# Recognising a mixed polar and nonpolar surface on a fructose PTS protein

A site that interleaves greasy side chains with histidines, serines and positive charges poses a problem of balance. A binder has to cover the nonpolar patches while giving the polar groups either a partner or access to water. Here the site spans a helix, strands and neighbouring loops of the PTS system fructose-specific EIIABC component from Spirochaetia, and the binder is a 67-residue minibinder that meets it with two helices.

Target sequence, which may be one domain of the protein: MANIRDLLDQRCILLDRSEQTIQGVIKTLTDQLHAVHPEQAPDNLVERVIDGGFHTTCMGEGCAITHARCPSMKKTLLAAMRLTPSLDLKALDGKQVVLVFLLVGPQKSSSFHLRILSKLARLLHQSDLREALITSKSSIDFHTLIADKE

Starting binder: MTPEQREALEAQSEKAYKEFDRLINRGKELVAAGASKEAKLRQLEKIIGHFYALEKYIDDVEEAAKQ

Here is the predicted structure of the unmutated complex.
């Protein structure tokens, strides 16, 4: 599946969170991915992402995408967190991060991962969508905003 | 897409993925070095430009595979 709307389960959209580190964000999102998709996301996913390596790309304007490839995974999964307060991830534009997306999937899906990353980057570049996501009232509204603009 | 075309797509995508990682790491180096605001913004523009180039690359490969 190459559509963000299909990869992003509304139960994996966590709003109004206060995690204080990127590692905390990753832990919470991977735990939620396991809770929602236990057959695809193993209970030790957090260790595999943190120990196996991840990259956080700050896109500017308060948005970041964390991505990791994990050899033990068979399917790509996507989750999102909105932070209150915002988190300083040393973004190149100097702005603190409010939205973090986590993309995790198998090692050998480079083209699929890149396609999802590029779609997210294009969506998050749209200022009206980005502002609507930041102020959305529920995970369902958040998901609908993404699905409508995709 | 033939198996050969798919393998070629994945090989080129892996190179693009590694280039993406290199650009992100360069950004981290600029922060650690205390680089100017202007240098950091130029690096951000490179990272974002790489996303758009990836989109075009994938589109071009898929279009070529139809021929």

All structures here are predictions, and every verdict on binding is computed from them rather than measured. Each variant is made from the running best, initially the starting binder, and compared with it.

## 1. F20L

F20L, in binder helix 1, is predicted to improve binding. The phenylalanine lies against T57 and H67 on the target's strands, whereas the leucine keeps only H67. That histidine also changes its hydrogen-bond partner, from binder Y17 to binder D21. A plausible inference is that the smaller side chain lets the neighbouring polar groups settle more favourably. This variant becomes the running best, and L20 is carried forward.

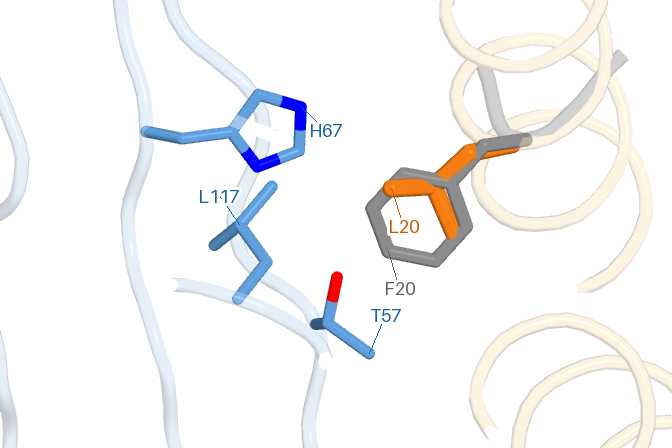
F20L beside target T57, H67 and L117, with the old side chain in gray, the new one in orange and target residues in blue. Only one of the repeated predictions is pictured each time, with dashes for its possible hydrogen bonds; the text goes by what most predictions agree on, which may be fewer bonds.

## 2. A16L/K40V

With A16L in helix 1 and K40V in helix 2, predicted binding is unchanged. Binder position 16 only grazes target L114, whether it is alanine or leucine. Valine at 40 rests against the target loop residue L92, as lysine does. The added hydrophobicity finds no new partner, and neither substitution is kept.

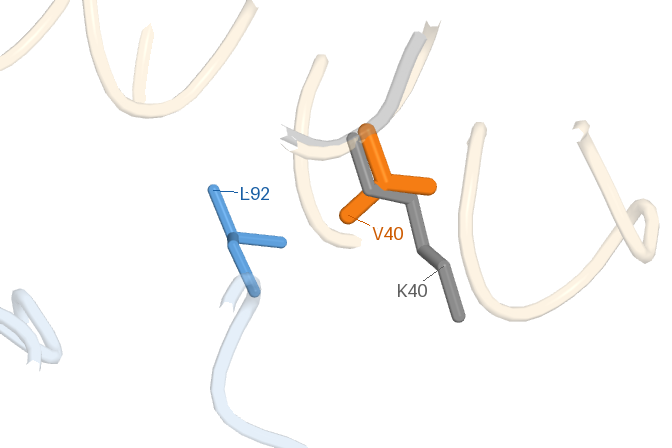
K40V beside target L92.

## 3. S13L/F51M

S13L/F51M, which alters both helices, leaves predicted binding about the same. Leucine at 13 keeps the serine's contacts with target S110 and S111 and extends to S109 and L114. Methionine at 51 covers much the same surface as phenylalanine, and the binder backbone at 51, 52 and 55 gains hydrogen bonds to target S118.

Binder E62 also gains a hydrogen bond to target S111, but binder L9 leaves that serine and binder E10 loses its bonds to the target backbone. Gains and losses may cancel, and the pair is set aside.

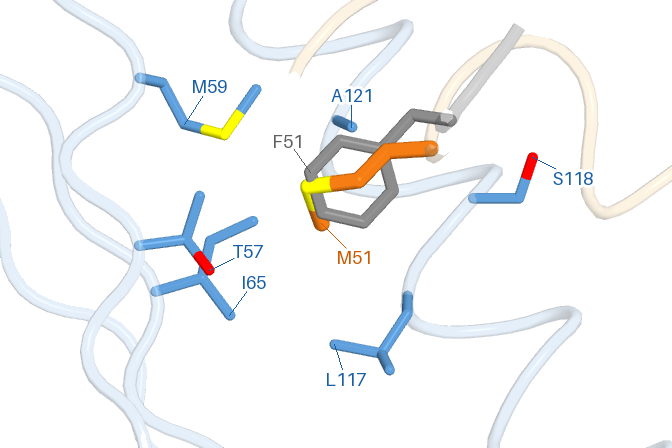
F51M among target T57, M59, I65, L117, S118 and A121.

## 4. L41N/F51L

The helix 2 pair L41N/F51L is predicted neither to boost nor to diminish binding. Binder L41 leans on target D93, while asparagine only skims that loop. Leucine at 51 gives up the ring's packing against target T57, M59, L117, S118 and A121, leaving a hydrogen bond from its backbone to S118. The broad aromatic footprint therefore seems dispensable. The running best still carries only F20L.

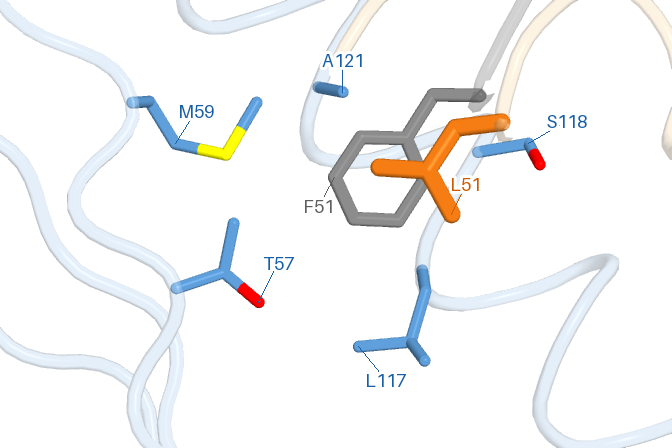
F51L with target T57, M59, L117, S118 and A121.

## 5. F51L/L54S

The helix 2 pair F51L/L54S is predicted to boost binding. Leucine at 51 narrows the phenylalanine's contacts to L117 and S118 on the target helix, and serine at 54 still touches target L114, as leucine did. Elsewhere, binder I48 reaches target H125, and binder E55 gains a hydrogen bond to target S118 and a salt bridge with K119.

Reduced bulk may let helix 2 seat better along the target helix. F51L brings no gain alongside L41N, but L54S is never tested alone, so the credit belongs to the pair. Both substitutions join F20L in the running best.

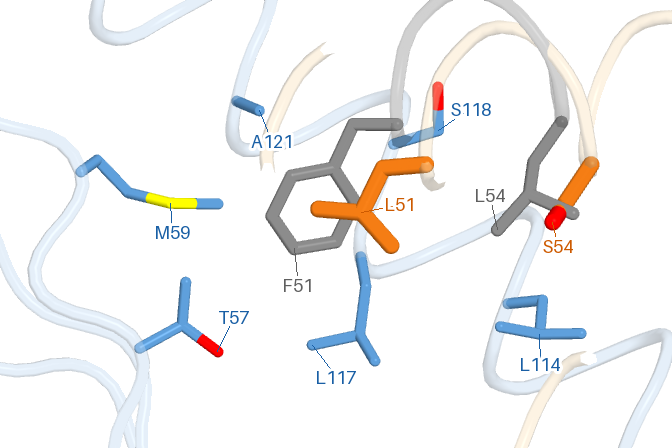
F51L/L54S with target T57, M59, L114, L117, S118 and A121.

## 6. K40E

Reversing a charge early in helix 2 with K40E leaves predicted binding unchanged. Glutamate lies against target L92, just as lysine and valine do. The contact probably uses the side chain's carbon atoms, with little regard for the charge at its tip. K40 stays.

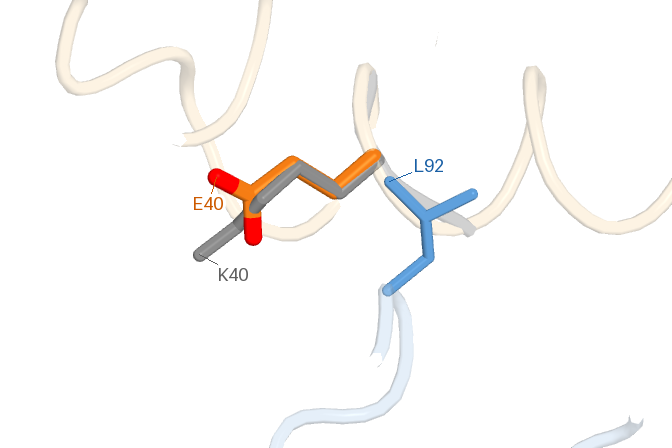
K40E next to target L92.

## 7. A16L/E55T

For A16L/E55T, the modelled interface neither improves nor deteriorates. Leucine at 16 again only brushes target L114. Threonine at 55 forfeits the glutamate's salt bridges with target K119 and R122, but it still hydrogen-bonds to S118, adds a bond to the backbone of L114 and touches R115.

Nearby packing shifts too: binder L51 and Y52 gain target L114 and A121 respectively, while binder L20 and S54 lose target H67 and L114. The new contacts may offset the lost ones. Neither substitution is adopted.

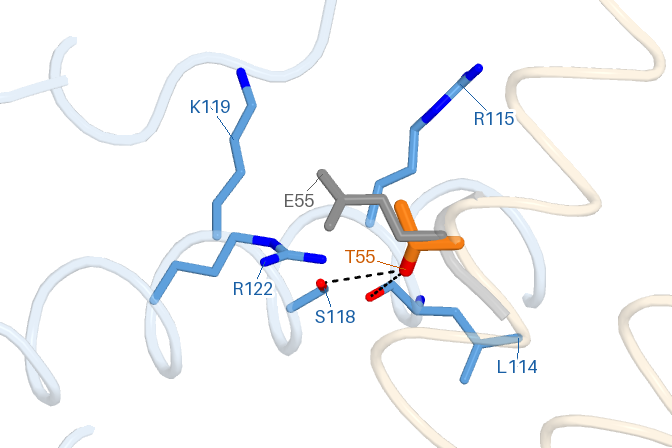
E55T among target L114, R115, S118, K119 and R122.

## 8. K40M/L51V

Predicted binding holds level with K40M/L51V. Methionine preserves the contact with target L92, valine preserves those with target L117 and S118, and binder I24 picks up target T56. A short branched side chain appears sufficient at 51, though it offers no advantage, and the running best stands.

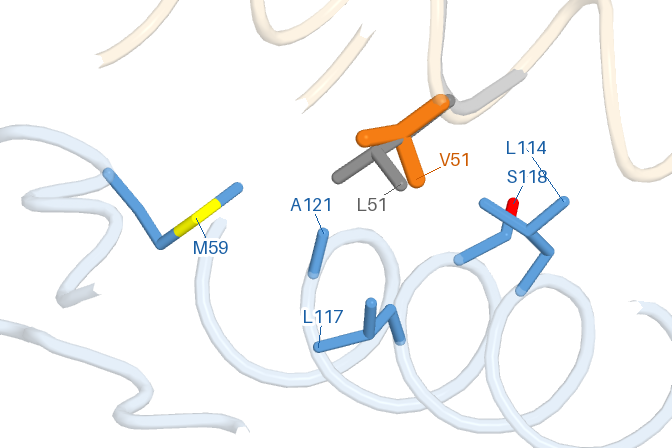
L51V with target M59, L114, L117, S118 and A121.

## 9. Y52Q

Y52Q, in helix 2, makes no clear difference to predicted binding. Tyrosine lies along target R122 and hydrogen-bonds to H125, whereas glutamine makes only glancing contact with target S118. The salt bridge from binder E55 to target K119 also disappears. The contacts do not explain why these losses cost so little. Y52 is retained.

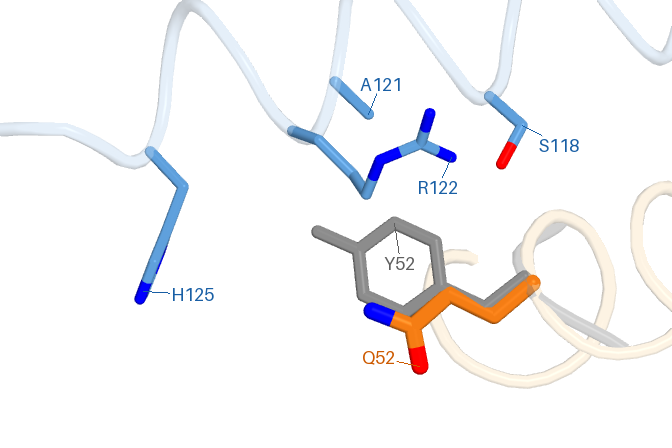
Y52Q near target S118, A121, R122 and H125.

## 10. E14T

After E14T in helix 1, predicted binding is unchanged. Threonine maintains the hydrogen bond to target S110 but, being uncharged, cannot replace the salt bridge with target R69. Surface ion pairs often yield little net energy because both charges must shed water, which may apply here. The substitution is not carried forward.

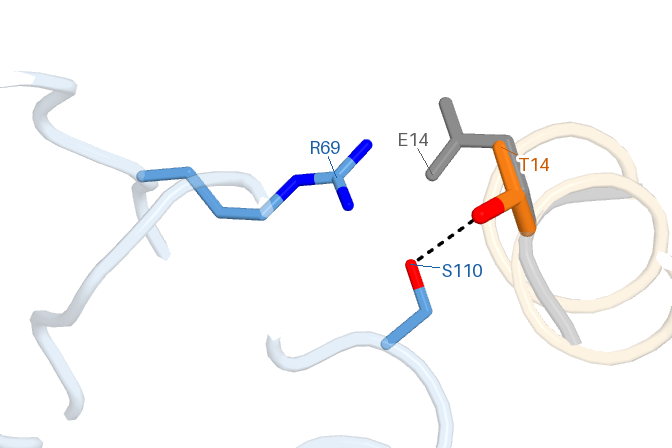
E14T with target R69 and S110.

## 11. Y52R/K56R

Placing two arginines in helix 2 through Y52R/K56R has no evident effect on predicted binding. Arginine at 52 exchanges the tyrosine's packing and hydrogen bond for faint contact with target S118, R122 and H125. Binder position 56 has no lasting partner before or after. As with Y52Q, the bridge between binder E55 and target K119 is lost, suggesting that it is not essential. The pair is dropped.

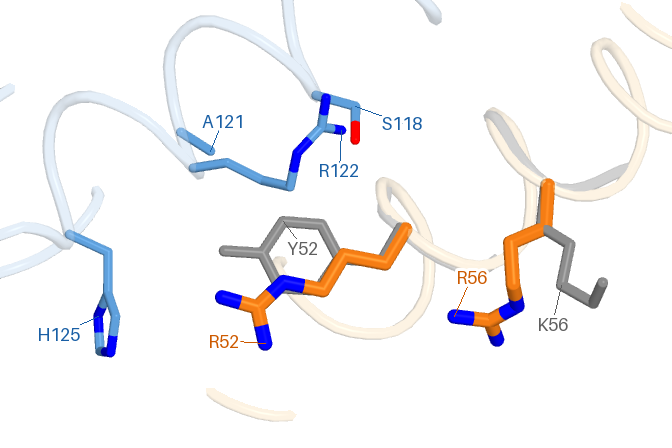
Y52R/K56R with target S118, A121, R122 and H125.

## 12. D21Q

D21Q, in helix 1, is predicted neither to improve nor to impair binding. Aspartate hydrogen-bonds to target H55 and H67, while glutamine simply rests against H55. Binder Y17, L20 and I24 lose packing against target H113, H67 and H55 respectively. However, Y17 regains its hydrogen bond to H67, which may compensate by keeping that histidine paired. D21 remains.

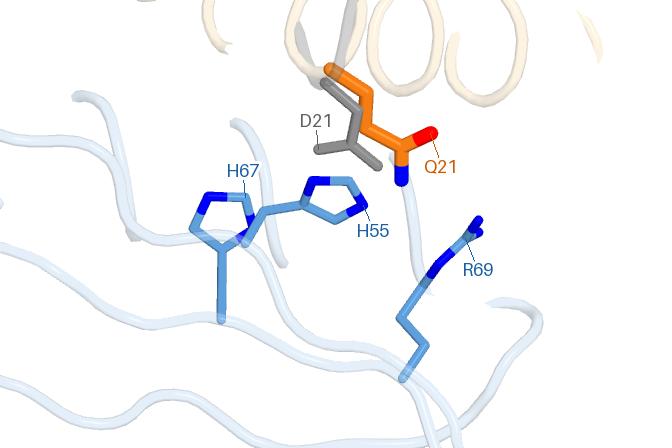
D21Q beside target H55, H67 and R69.

## 13. L44N

The modelled interface fares about the same with L44N in helix 2. Leucine spans target M59 and L92, while the polar asparagine reaches only L92. Binder I48 and Y52 both lose target H125, and binder I24 gains target T56. Nothing in these contacts clearly accounts for the tolerance. The running best keeps L44.

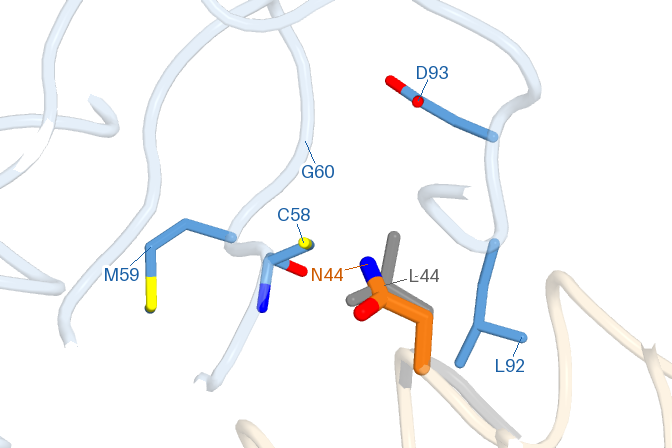
L44N among target C58, M59, G60, L92 and D93.

## 14. L41Q

L41Q leaves predicted binding where it was. The leucine's contact with D93 in the target loop fades to a slight touch, much as it does with asparagine. A hydrocarbon offers little to a carboxylate, so there is probably little to lose. The variant is not taken up.

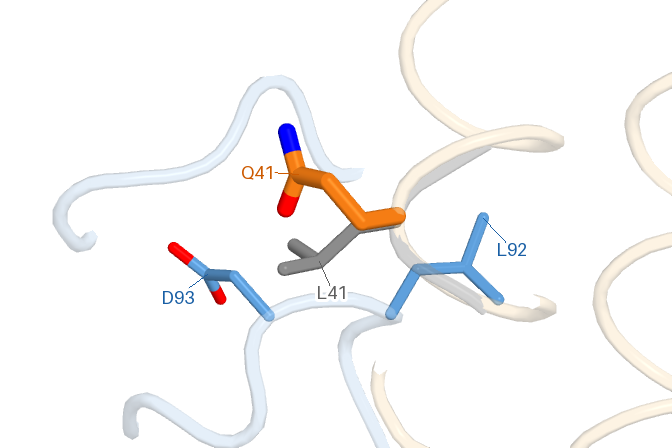
L41Q beside target L92 and D93.

## 15. D21I

With the nonpolar substitution D21I, predicted binding is unchanged. Isoleucine touches target H55, but its side chain cannot hydrogen-bond to H55 or H67. The surroundings respond as they do to glutamine: binder Y17 takes over the bond to target H67, and the same neighbouring packing is lost. This rearrangement thus seems to follow from removing the aspartate. D21 is again kept.

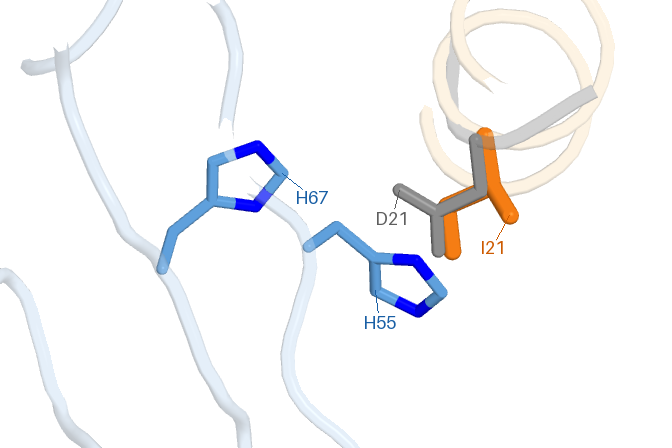
D21I with target H55 and H67.

## 16. E62D

Shortening an acid late in helix 2 by E62D does not shift predicted binding. Aspartate forms a salt bridge with target R115 just as glutamate does, presumably because the long, flexible arginine accommodates the difference in reach. E62 stays.

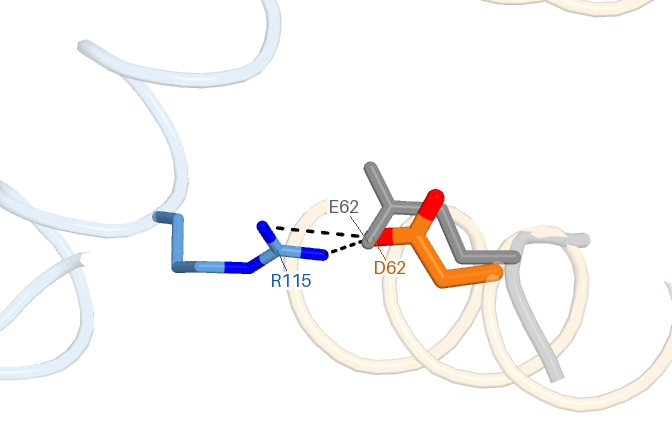
E62D facing target R115.

## What this target wants from a binder

The best design overall is F20L/F51L/L54S, whose predicted binding is far better than that of the starting binder and whose interface is modelled with confidence.

Final binder: MTPEQREALEAQSEKAYKELDRLINRGKELVAAGASKEAKLRQLEKIIGHLYASEKYIDDVEEAAKQ

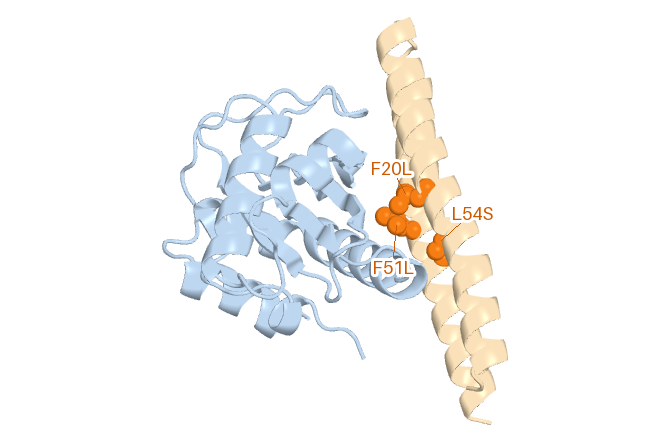
The whole final complex, with the target in pale blue, the binder in pale orange and the side chains that differ from the start as orange spheres.

The predictions favour modest bulk at the centre of the interface: leucine over phenylalanine at binder position 20, facing target H67, and leucine at 51 together with serine at 54, facing target L114, L117 and S118. Around these, binder Y17 bridges the target's strands and helix, while binder I24, I48 and I58 supply aliphatic packing. These four are never varied, so their roles rest on contacts alone.

The favoured design meets polar groups with acids. Binder E10 hydrogen-bonds to target S110 and S111, binder E55 engages target S118, K119 and R122, and binder D59 and E62 pair with target R115. Either acid serves at 62, threonine is tolerated at 14 and (alongside A16L) at 55, and binder positions 21, 40, 41, 44 and 52 accept every replacement tried.

No variant is predicted to plainly impair binding, so the cautions are mild. Avoid the bulkier starting arrangement of F20, or of F51 with L54, and expect little predicted gain from extra hydrophobicity at binder positions 13, 16 or 40. The predictions favour a compact central face that appears to leave the surrounding polar side chains within reach of their partners.